# Side-chain requirements of a nanobody against a DUF3303 protein

The surface covered by the nanobody was mainly one helix of a DUF3303 domain-containing protein from an Omnitrophica bacterium. Along this helix, small alanines and a valine lay among charged and polar side chains. All structures and binding effects described here were predicted by a model, and none is an experimental result.

Target sequence: MWYWLLATAKAHATPETIAAKRHQWVAQGKDGELAKRCRTAQRYVVEGASPTKVLWLLDTDAPDAVQLITDHFGDLWDIEVVQVTPQSMAQAGPK

Starting nanobody sequence: DVQLVESGGGLVQPGGSLRLSCAASGDTISGYFLGWYRQAPGKQRELVATITPTGFTDYADSVKGRFTISRDNAKNTVYLQMNSLRPEDTAVYYCNAVLELGGNDYDNYWGQGTLVTVSS

A model of the two together, with the target as the first chain:
Amino acid sequence: MWYWLLATAKAHATPETIAAKRHQWVAQGKDGELAKRCRTAQRYVVEGASPTKVLWLLDTDAPDAVQLITDHFGDLWDIEVVQVTPQSMAQAGPK
Amino acid sequence: DVQLVESGGGLVQPGGSLRLSCAASGDTISGYFLGWYRQAPGKQRELVATITPTGFTDYADSVKGRFTISRDNAKNTVYLQMNSLRPEDTAVYYCNAVLELGGNDYDNYWGQGTLVTVSS
């Protein structure tokens, strides 16, 4: 199943607190734990957004994969979880 | 490569204090995100405190007001001052250093740990 996690930095988040959370994630080996649960896991920074926004794209059957992200980052980020289905750009018309 | 060596652990009575030190070698720590983690027997390693290159600190709720992380870049050392120690603070304490290399790439280094025992 595919998920977009749409995250907007909370008003109290600063570049320092955001960086700290990412470094704590790395220190605790959570990238590895996410990778075990996902066929695809990719983080994107939204260029020029104010307030700061990031996106995660996950392909996973493990419900705790999303929970890893929301539990760790939810104190600094408002996170909306949207399940999506990939579609080919070549598929057009009223099928 | 960075090597991290913890020291200052020991046996202390409840209510006592200890100061842990972590000496780094192989690189200067000034650009590093530094932290202390602890692991009690049979438990997962948990965050205790972290400090950024600019001096921003973050603490686990269980240690706020009792523990203080600090860094001395000139001595290439990070410290944990532990006051008002409790039996539940008994653990092996590990020093950690993380460096962002650019992109989504990081170096992540750990020390061997130092044992803190809080017991009457």

Residues were numbered sequentially along each chain, not by an antibody numbering scheme. In the starting model, the binder's CDR2 lay near target E16, T17 and A20 and hydrogen-bonded to target Q24. CDR1 covered the middle of the helix, CDR3 reached target R22, H23, V26 and A27, and framework residues rested against target Q24, A27 and Q28. Each candidate carried replacements in the binder and was compared with the baseline, the best design up to that point. Replacements were carried forward only when a candidate became the baseline.

## CDR3 along the helix

The first candidate combined E to Y at position 100 with Y to K at position 106. Binder E100 had only grazed target H23, whereas Y106 had hydrogen-bonded to target R22 and packed against H23 and V26. Predicted affinity decreased sharply, and the model could not place the binder with confidence. A lysine beside R22 could be repelled, and it lacks the flat packing surface of a ring, but the two replacements could not be judged separately.

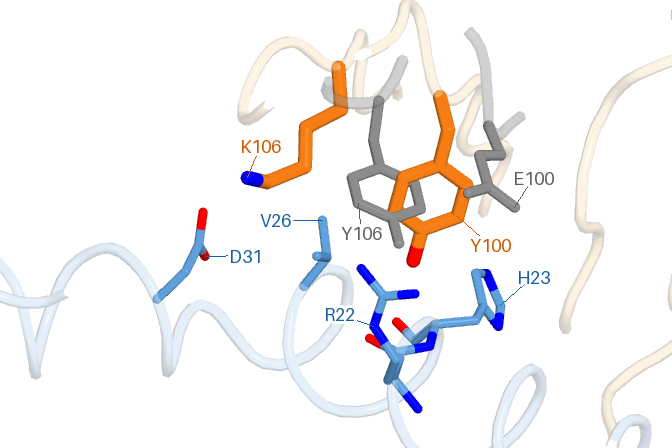
Y to K at position 106 and E to Y at position 100 near target R22, H23, V26 and D31, with old side chains in gray, new ones in orange and target residues in blue. These views use one predicted model apiece and draw its polar contacts as dashes; a bond that most other predictions lack is treated as absent in the text.

Y to V at position 106 was then made alone, at the same tyrosine that spanned target R22, H23 and V26. The result was a decrease in predicted affinity, again without a reliable pose. Valine is hydrophobic but short, so the tyrosine's reach and broad ring probably mattered more than hydrophobicity alone.

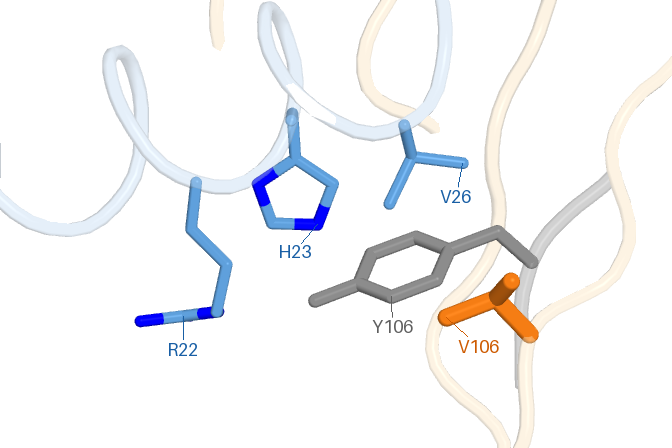
Y to V at position 106, with target R22, H23 and V26.

Another candidate paired N to L at position 96 with G to H at position 103. Binder N96 had made marginal contact with target A27, and G103 had no consistent partner. A large decrease in predicted affinity followed, and the binding geometry became uncertain. Either replacement might have altered the shape of CDR3, although the contacts offered no explanation.

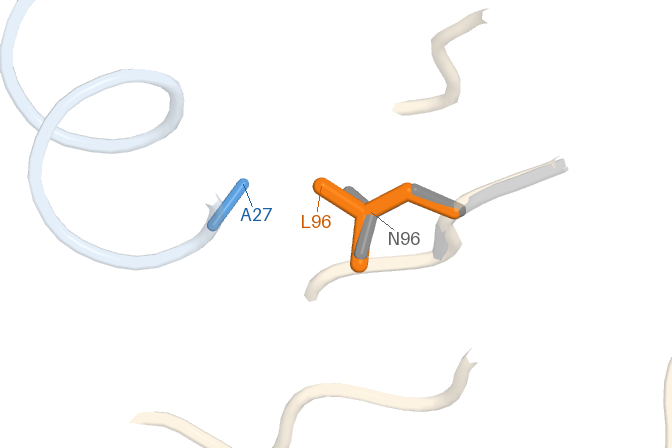
N to L at position 96 beside target A27, with the variant superimposed on the earlier design's pose.

N to I at position 96 changed only the asparagine at the edge of target A27. Predicted affinity decreased steeply, and no dependable pose emerged. Since so little direct contact was at stake, asparagine may have supported the base of CDR3 in a way that a branched hydrophobic residue could not.

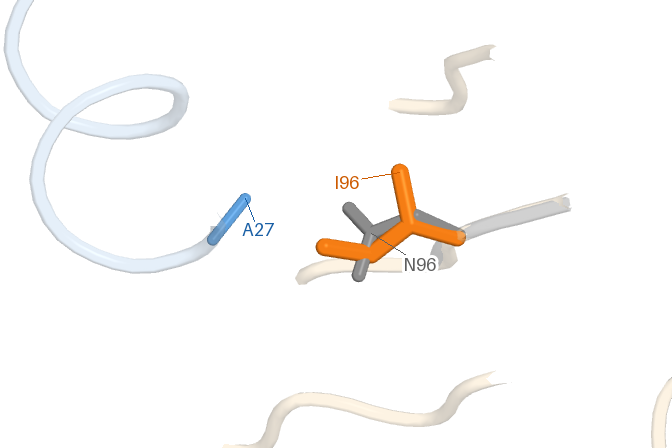
N to I at position 96 beside target A27, overlaid on the pose of the earlier design.

## CDR1 and CDR2 between target E16 and Q24

In CDR2, T to W at position 52 enlarged a residue that had just brushed target A20. This candidate decreased predicted affinity. The tryptophan packed against target E16, A19, A20 and H23, while binder E100 gained a hydrogen bond to H23 and W110 to the backbone of A27. However, binder T50 and D58 lost their hydrogen bonds to target Q24, and F56 left T17. The bulky ring probably shifted the binder, and its added packing did not make up for the disturbance at Q24.

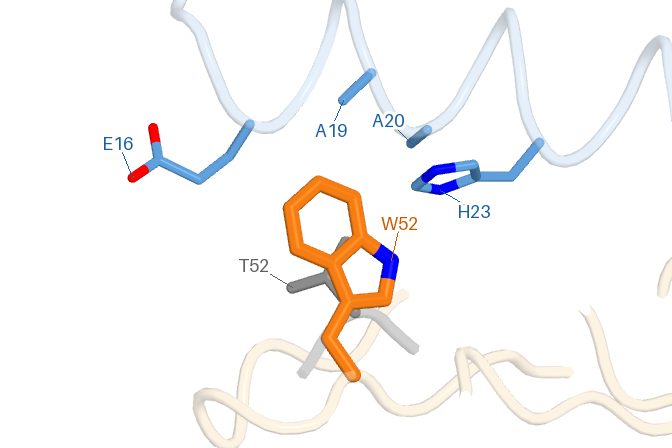
T to W at position 52, with target E16, A19, A20 and H23.

T to I at position 54 concerned a threonine in light contact with target E16. Predicted affinity decreased, and the complex was not modelled with confidence. An entirely nonpolar side chain was plausibly a poor neighbour for the glutamate's charged group.

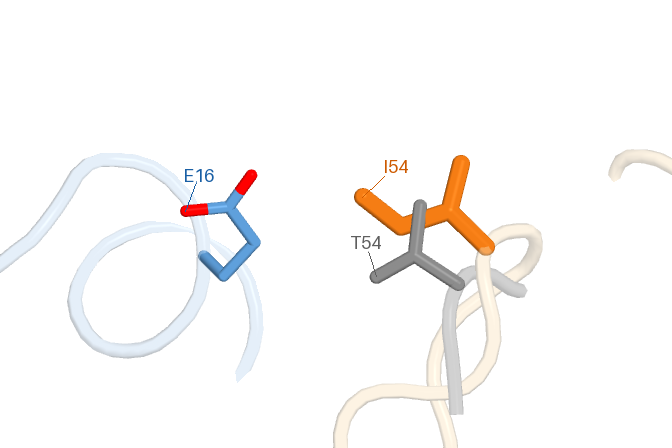
T to I at position 54, next to target E16.

The next candidate joined F to V at position 33 with N to G at position 96. Binder F33 had lain across target A20, H23 and Q24, and N96 had skimmed A27. Here the decrease in predicted affinity was large, with no trustworthy pose. Valine would cover less of the helix and glycine might loosen the base of CDR3, so either could have contributed.

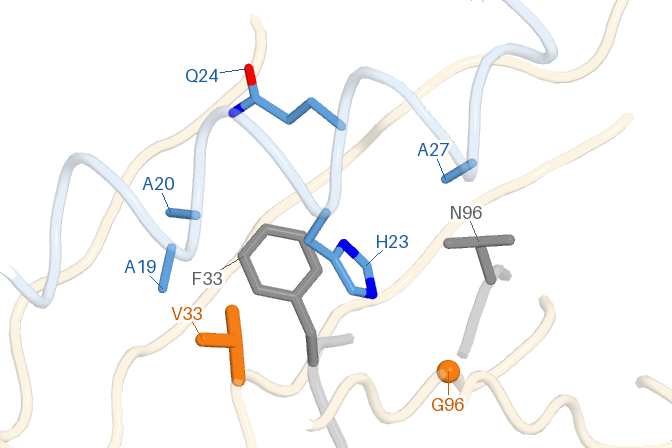
F to V at position 33 and N to G at position 96, with target A19, A20, H23, Q24 and A27.

D to N at position 58 exchanged an acid for its amide where the binder had hydrogen-bonded to target Q24. Predicted affinity decreased. N58 hardly reached Q24, and binder T50 also lost its hydrogen bond to that residue. Binder Y37 no longer packed against target Q28, and N104 lost its bond to R22, although E100 formed a salt bridge with R22 and N108 packed against V26. A carboxylate accepts hydrogen bonds more strongly than an amide, which may explain why aspartate held Q24 better.

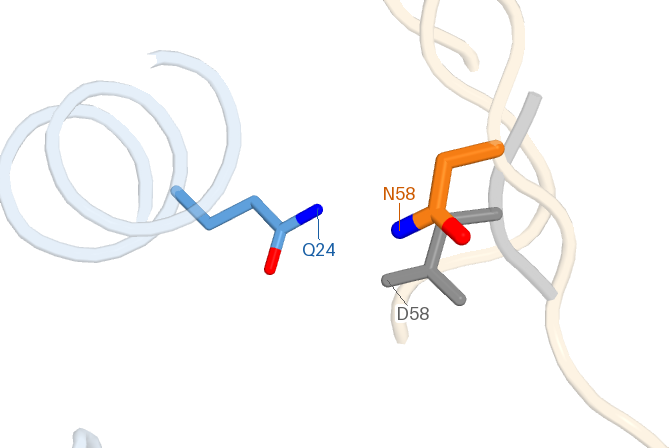
D to N at position 58, beside target Q24.

F to L at position 33 was the sole replacement in the following candidate, at the ring covering target A20, H23 and Q24. It produced a large decrease in predicted affinity and left the pose unresolved. Leucine kept the site hydrophobic, which suggested that the size and flatness of phenylalanine were what suited this surface. The small target alanine leaves room for a ring to lie close to the helix and meet the neighbouring histidine.

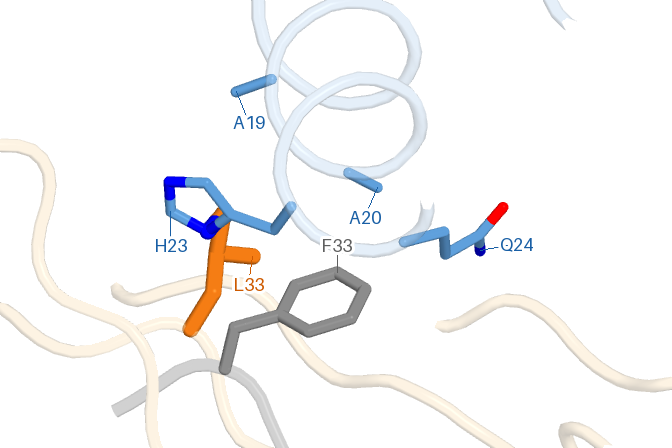
F to L at position 33, with target A19, A20, H23 and Q24.

## The CDR3 tip and the middle of the helix

N to D at position 104 altered a residue that had hydrogen-bonded to target R22. Predicted affinity increased, and this candidate became the baseline. D104 formed salt bridges with R22 and with target R43, on a strand. A negative charge near these arginines probably added electrostatic attraction with almost no change in side-chain size.

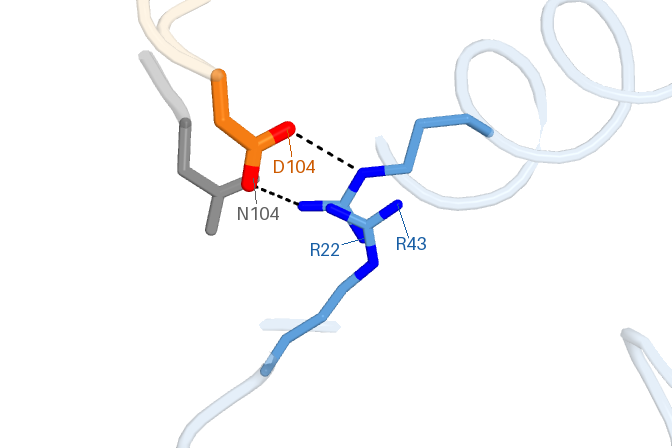
N to D at position 104, with target R22 and R43.

On that baseline, F to I at position 33 was combined with V to A at position 98. Binder F33 had packed against target A20, H23 and Q24, and V98 against H23, V26 and A27. The pair decreased predicted affinity. I33 packed only against A19 and A20, and A98 only against H23. Binder T52 and P53 gained contact with target E16, but N108 lost its hydrogen bonds to the backbone of V26 and A27. The smaller side chains apparently weakened the hold on the C-terminal part of the helix, though their separate shares were unknown.

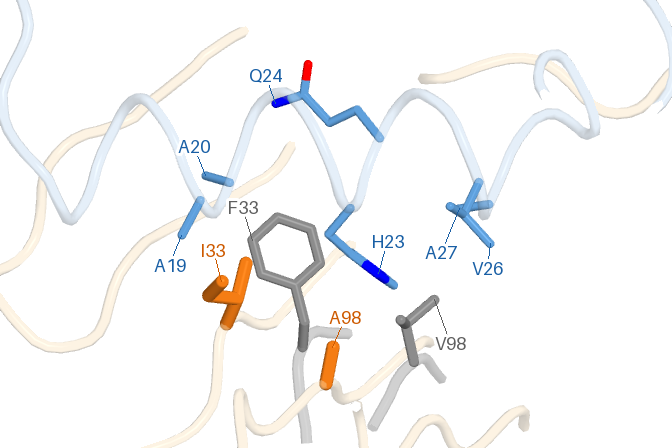
F to I at position 33 and V to A at position 98, with target A19, A20, H23, Q24, V26 and A27.

## CDR2 at target E16 and the loops across the middle of the helix

T to S at position 54 was introduced together with F to L at position 56. In the baseline, binder T54 lay at the fringe of target E16, and F56 packed against T17. An increase in predicted affinity resulted, and both replacements were carried forward. S54 hydrogen-bonded to E16, L56 packed against it, and the unchanged T52 now did both. The smaller residues may have let CDR2 settle around the glutamate and offer it hydroxyl donors, but neither could be credited individually.

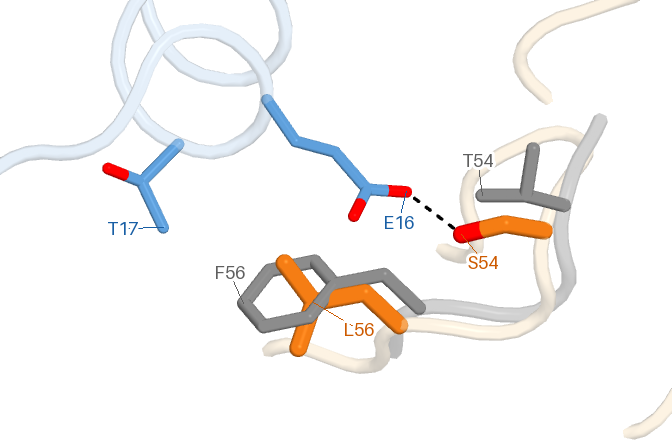
F to L at position 56 and T to S at position 54, with target E16 and T17.

A further candidate carried S to Q at position 54 and Y to T at position 106. The serine had bonded to target E16, and the tyrosine had packed against H23 and V26. Predicted affinity decreased greatly, and the binder's placement was uncertain. Threonine resembles the valine tried earlier at position 106, so loss of the ring was a likely contributor, while the effect of glutamine remained unknown.

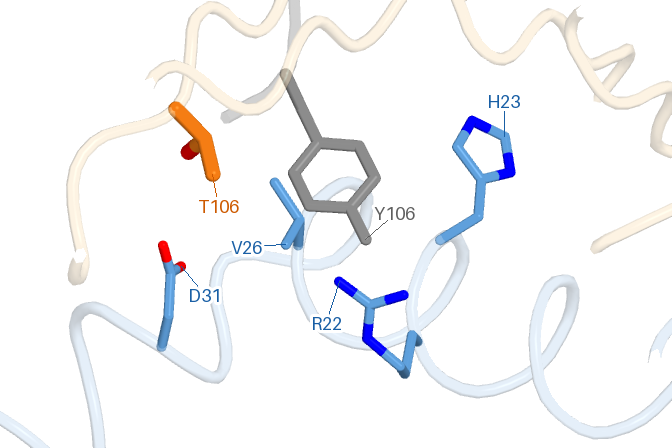
Y to T at position 106, with target R22, H23, V26 and D31.

F to I at position 33 returned, this time with E to Q at position 100. Binder F33 still covered target A20, H23 and Q24, and E100 made slight contact with H23. There was a steep decrease in predicted affinity, and no convincing pose was found. This agreed with a need for the ring at position 33, although removing the charge at position 100 may also have mattered.

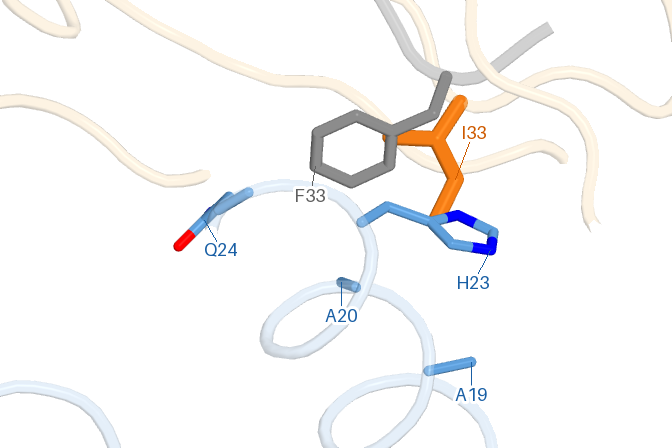
F to I at position 33, with target A19, A20, H23 and Q24.

L to R at position 99 changed a CDR3 residue with no persistent target contact. Predicted affinity increased, making this the new baseline. R99 only grazed target H23, but the adjacent binder V98 gained packing against V26. The arginine may have acted indirectly through the conformation of the loop, since its own contact hardly explained the gain.

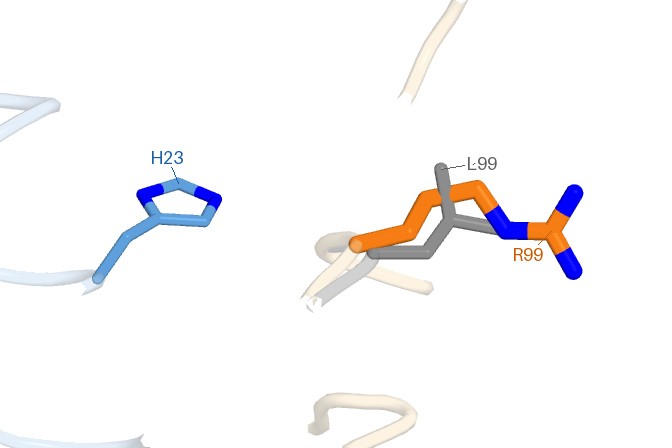
L to R at position 99, near target H23.

## The charged flanks and centre of the interface

S to T at position 54 and D to N at position 104 restored two starting residues. Binder S54 had hydrogen-bonded to target E16, and D104 had formed a salt bridge with R22. Predicted affinity was essentially unchanged, and the baseline was retained. T54 kept the hydrogen bond and also packed against E16, whereas N104 made little contact with R22. Extra packing might have offset the lost salt bridge, or that bridge might have mattered less in this background.

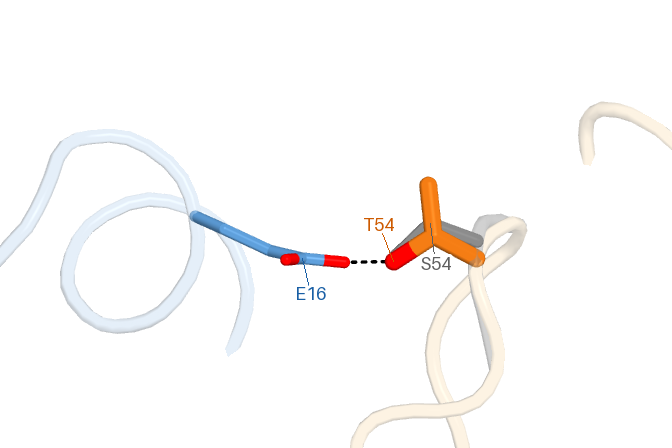
S to T at position 54, beside target E16.

S to R at position 54 substituted a long, basic side chain for the hydroxyl bonded to target E16. The candidate neither increased nor decreased predicted affinity appreciably, so serine stayed. R54 packed against E16 without a salt bridge, and binder L56 gained contact with target T17. The position thus seemed to accept polar residues of quite different sizes, and the serine's hydrogen bond appeared replaceable.

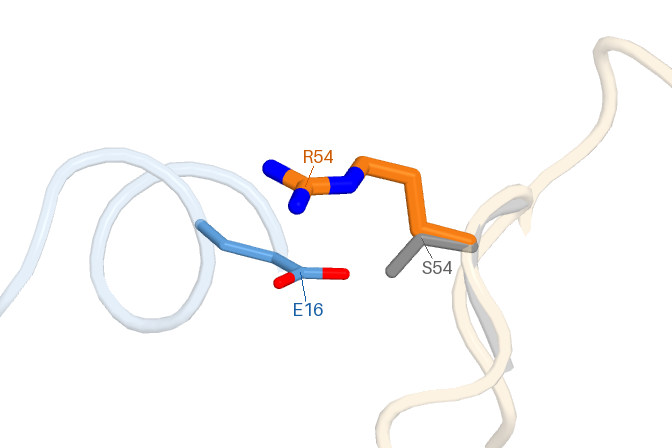
S to R at position 54, beside target E16.

F to P at position 33 was paired with Y to L at position 106. Binder F33 had packed against target A19, A20 and H23, and Y106 against H23 and V26. Predicted affinity decreased by a wide margin. P33 scarcely touched target E16 and A20, while L106 sat against A19, R22 and H23. Binder D104 gained a backbone hydrogen bond to R22, but L56 lost its packing against E16 and V98 against V26 and A27. Without either ring, the binder appeared to slip along the helix.

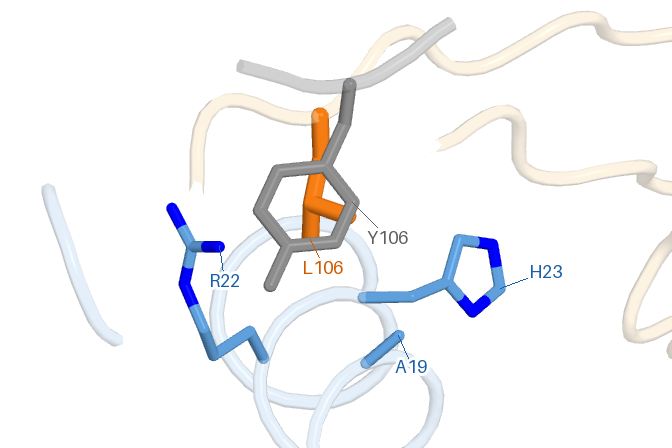
Y to L at position 106 with target A19, R22 and H23, showing the old binder superimposed on the new pose.

T to K at position 57 and G to R at position 103 involved residues with no regular target contact. Predicted affinity stayed about level, and neither replacement was kept. The new side chains also found no steady partner, although binder D104 regained its salt bridge with target R43. Both probably remained exposed to solvent, where added charge had little net effect.

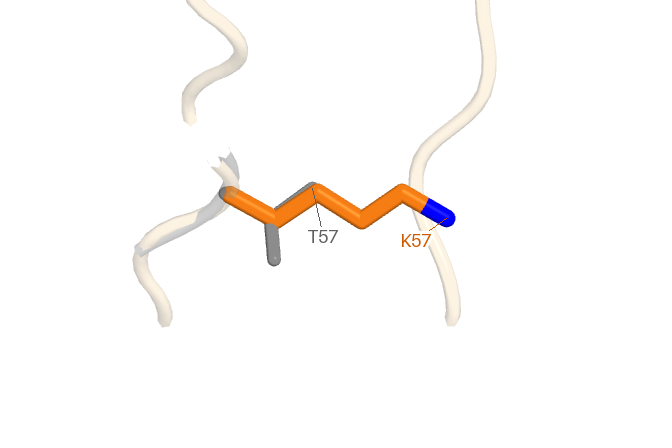
T to K at position 57, with no target residue near enough to be drawn.

## The resulting complex

The best design overall was the baseline established by L to R at position 99. It also carried T to S at position 54, F to L at position 56 and N to D at position 104. Its predicted affinity was far higher than that of the starting nanobody, and its interface was modelled with confidence.

Final nanobody sequence: DVQLVESGGGLVQPGGSLRLSCAASGDTISGYFLGWYRQAPGKQRELVATITPSGLTDYADSVKGRFTISRDNAKNTVYLQMNSLRPEDTAVYYCNAVRELGGDDYDNYWGQGTLVTVSS

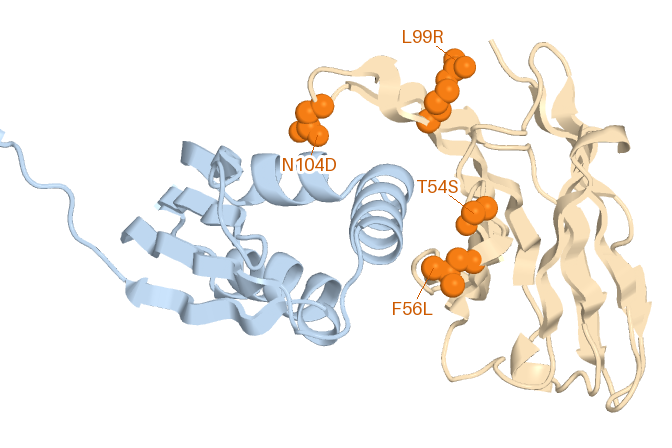
The whole final complex, with the target in pale blue, the binder in pale orange and side chains that differ from the start as orange spheres.

## What the target asked of a binder

The predictions favored aromatic rings at the centre of the interface, with binder F33 over target A19, A20 and H23, and Y106 against H23 and V26. Every candidate lacking either ring had lower predicted affinity, including those with a single replacement. Binder V98, Y37 and W110 extended the packing toward target V26, A27 and Q28, and N108 hydrogen-bonded to the backbone there, although these contacts were not tested individually.

Around this centre, the predictions favored matched polar groups. Target Q24 was best served by binder D58 alongside T50, with L47 packed nearby. Target E16 suited a compact CDR2 with T52, a polar residue at position 54 and, in the best design, L56. Aspartate at position 104 complemented target R22 and sometimes R43, though its advantage was less clear in the later background. Arginine was preferred to leucine at position 99, for reasons that remained uncertain.

The models argued against nonaromatic residues at positions 33 and 106, tryptophan at 52, isoleucine at 54 and an amide in place of the acid at 58. They also favored keeping N96, despite its slight contact with the target. Additional contacts brought no predicted benefit when they came at the expense of the hydrogen bonds to target Q24.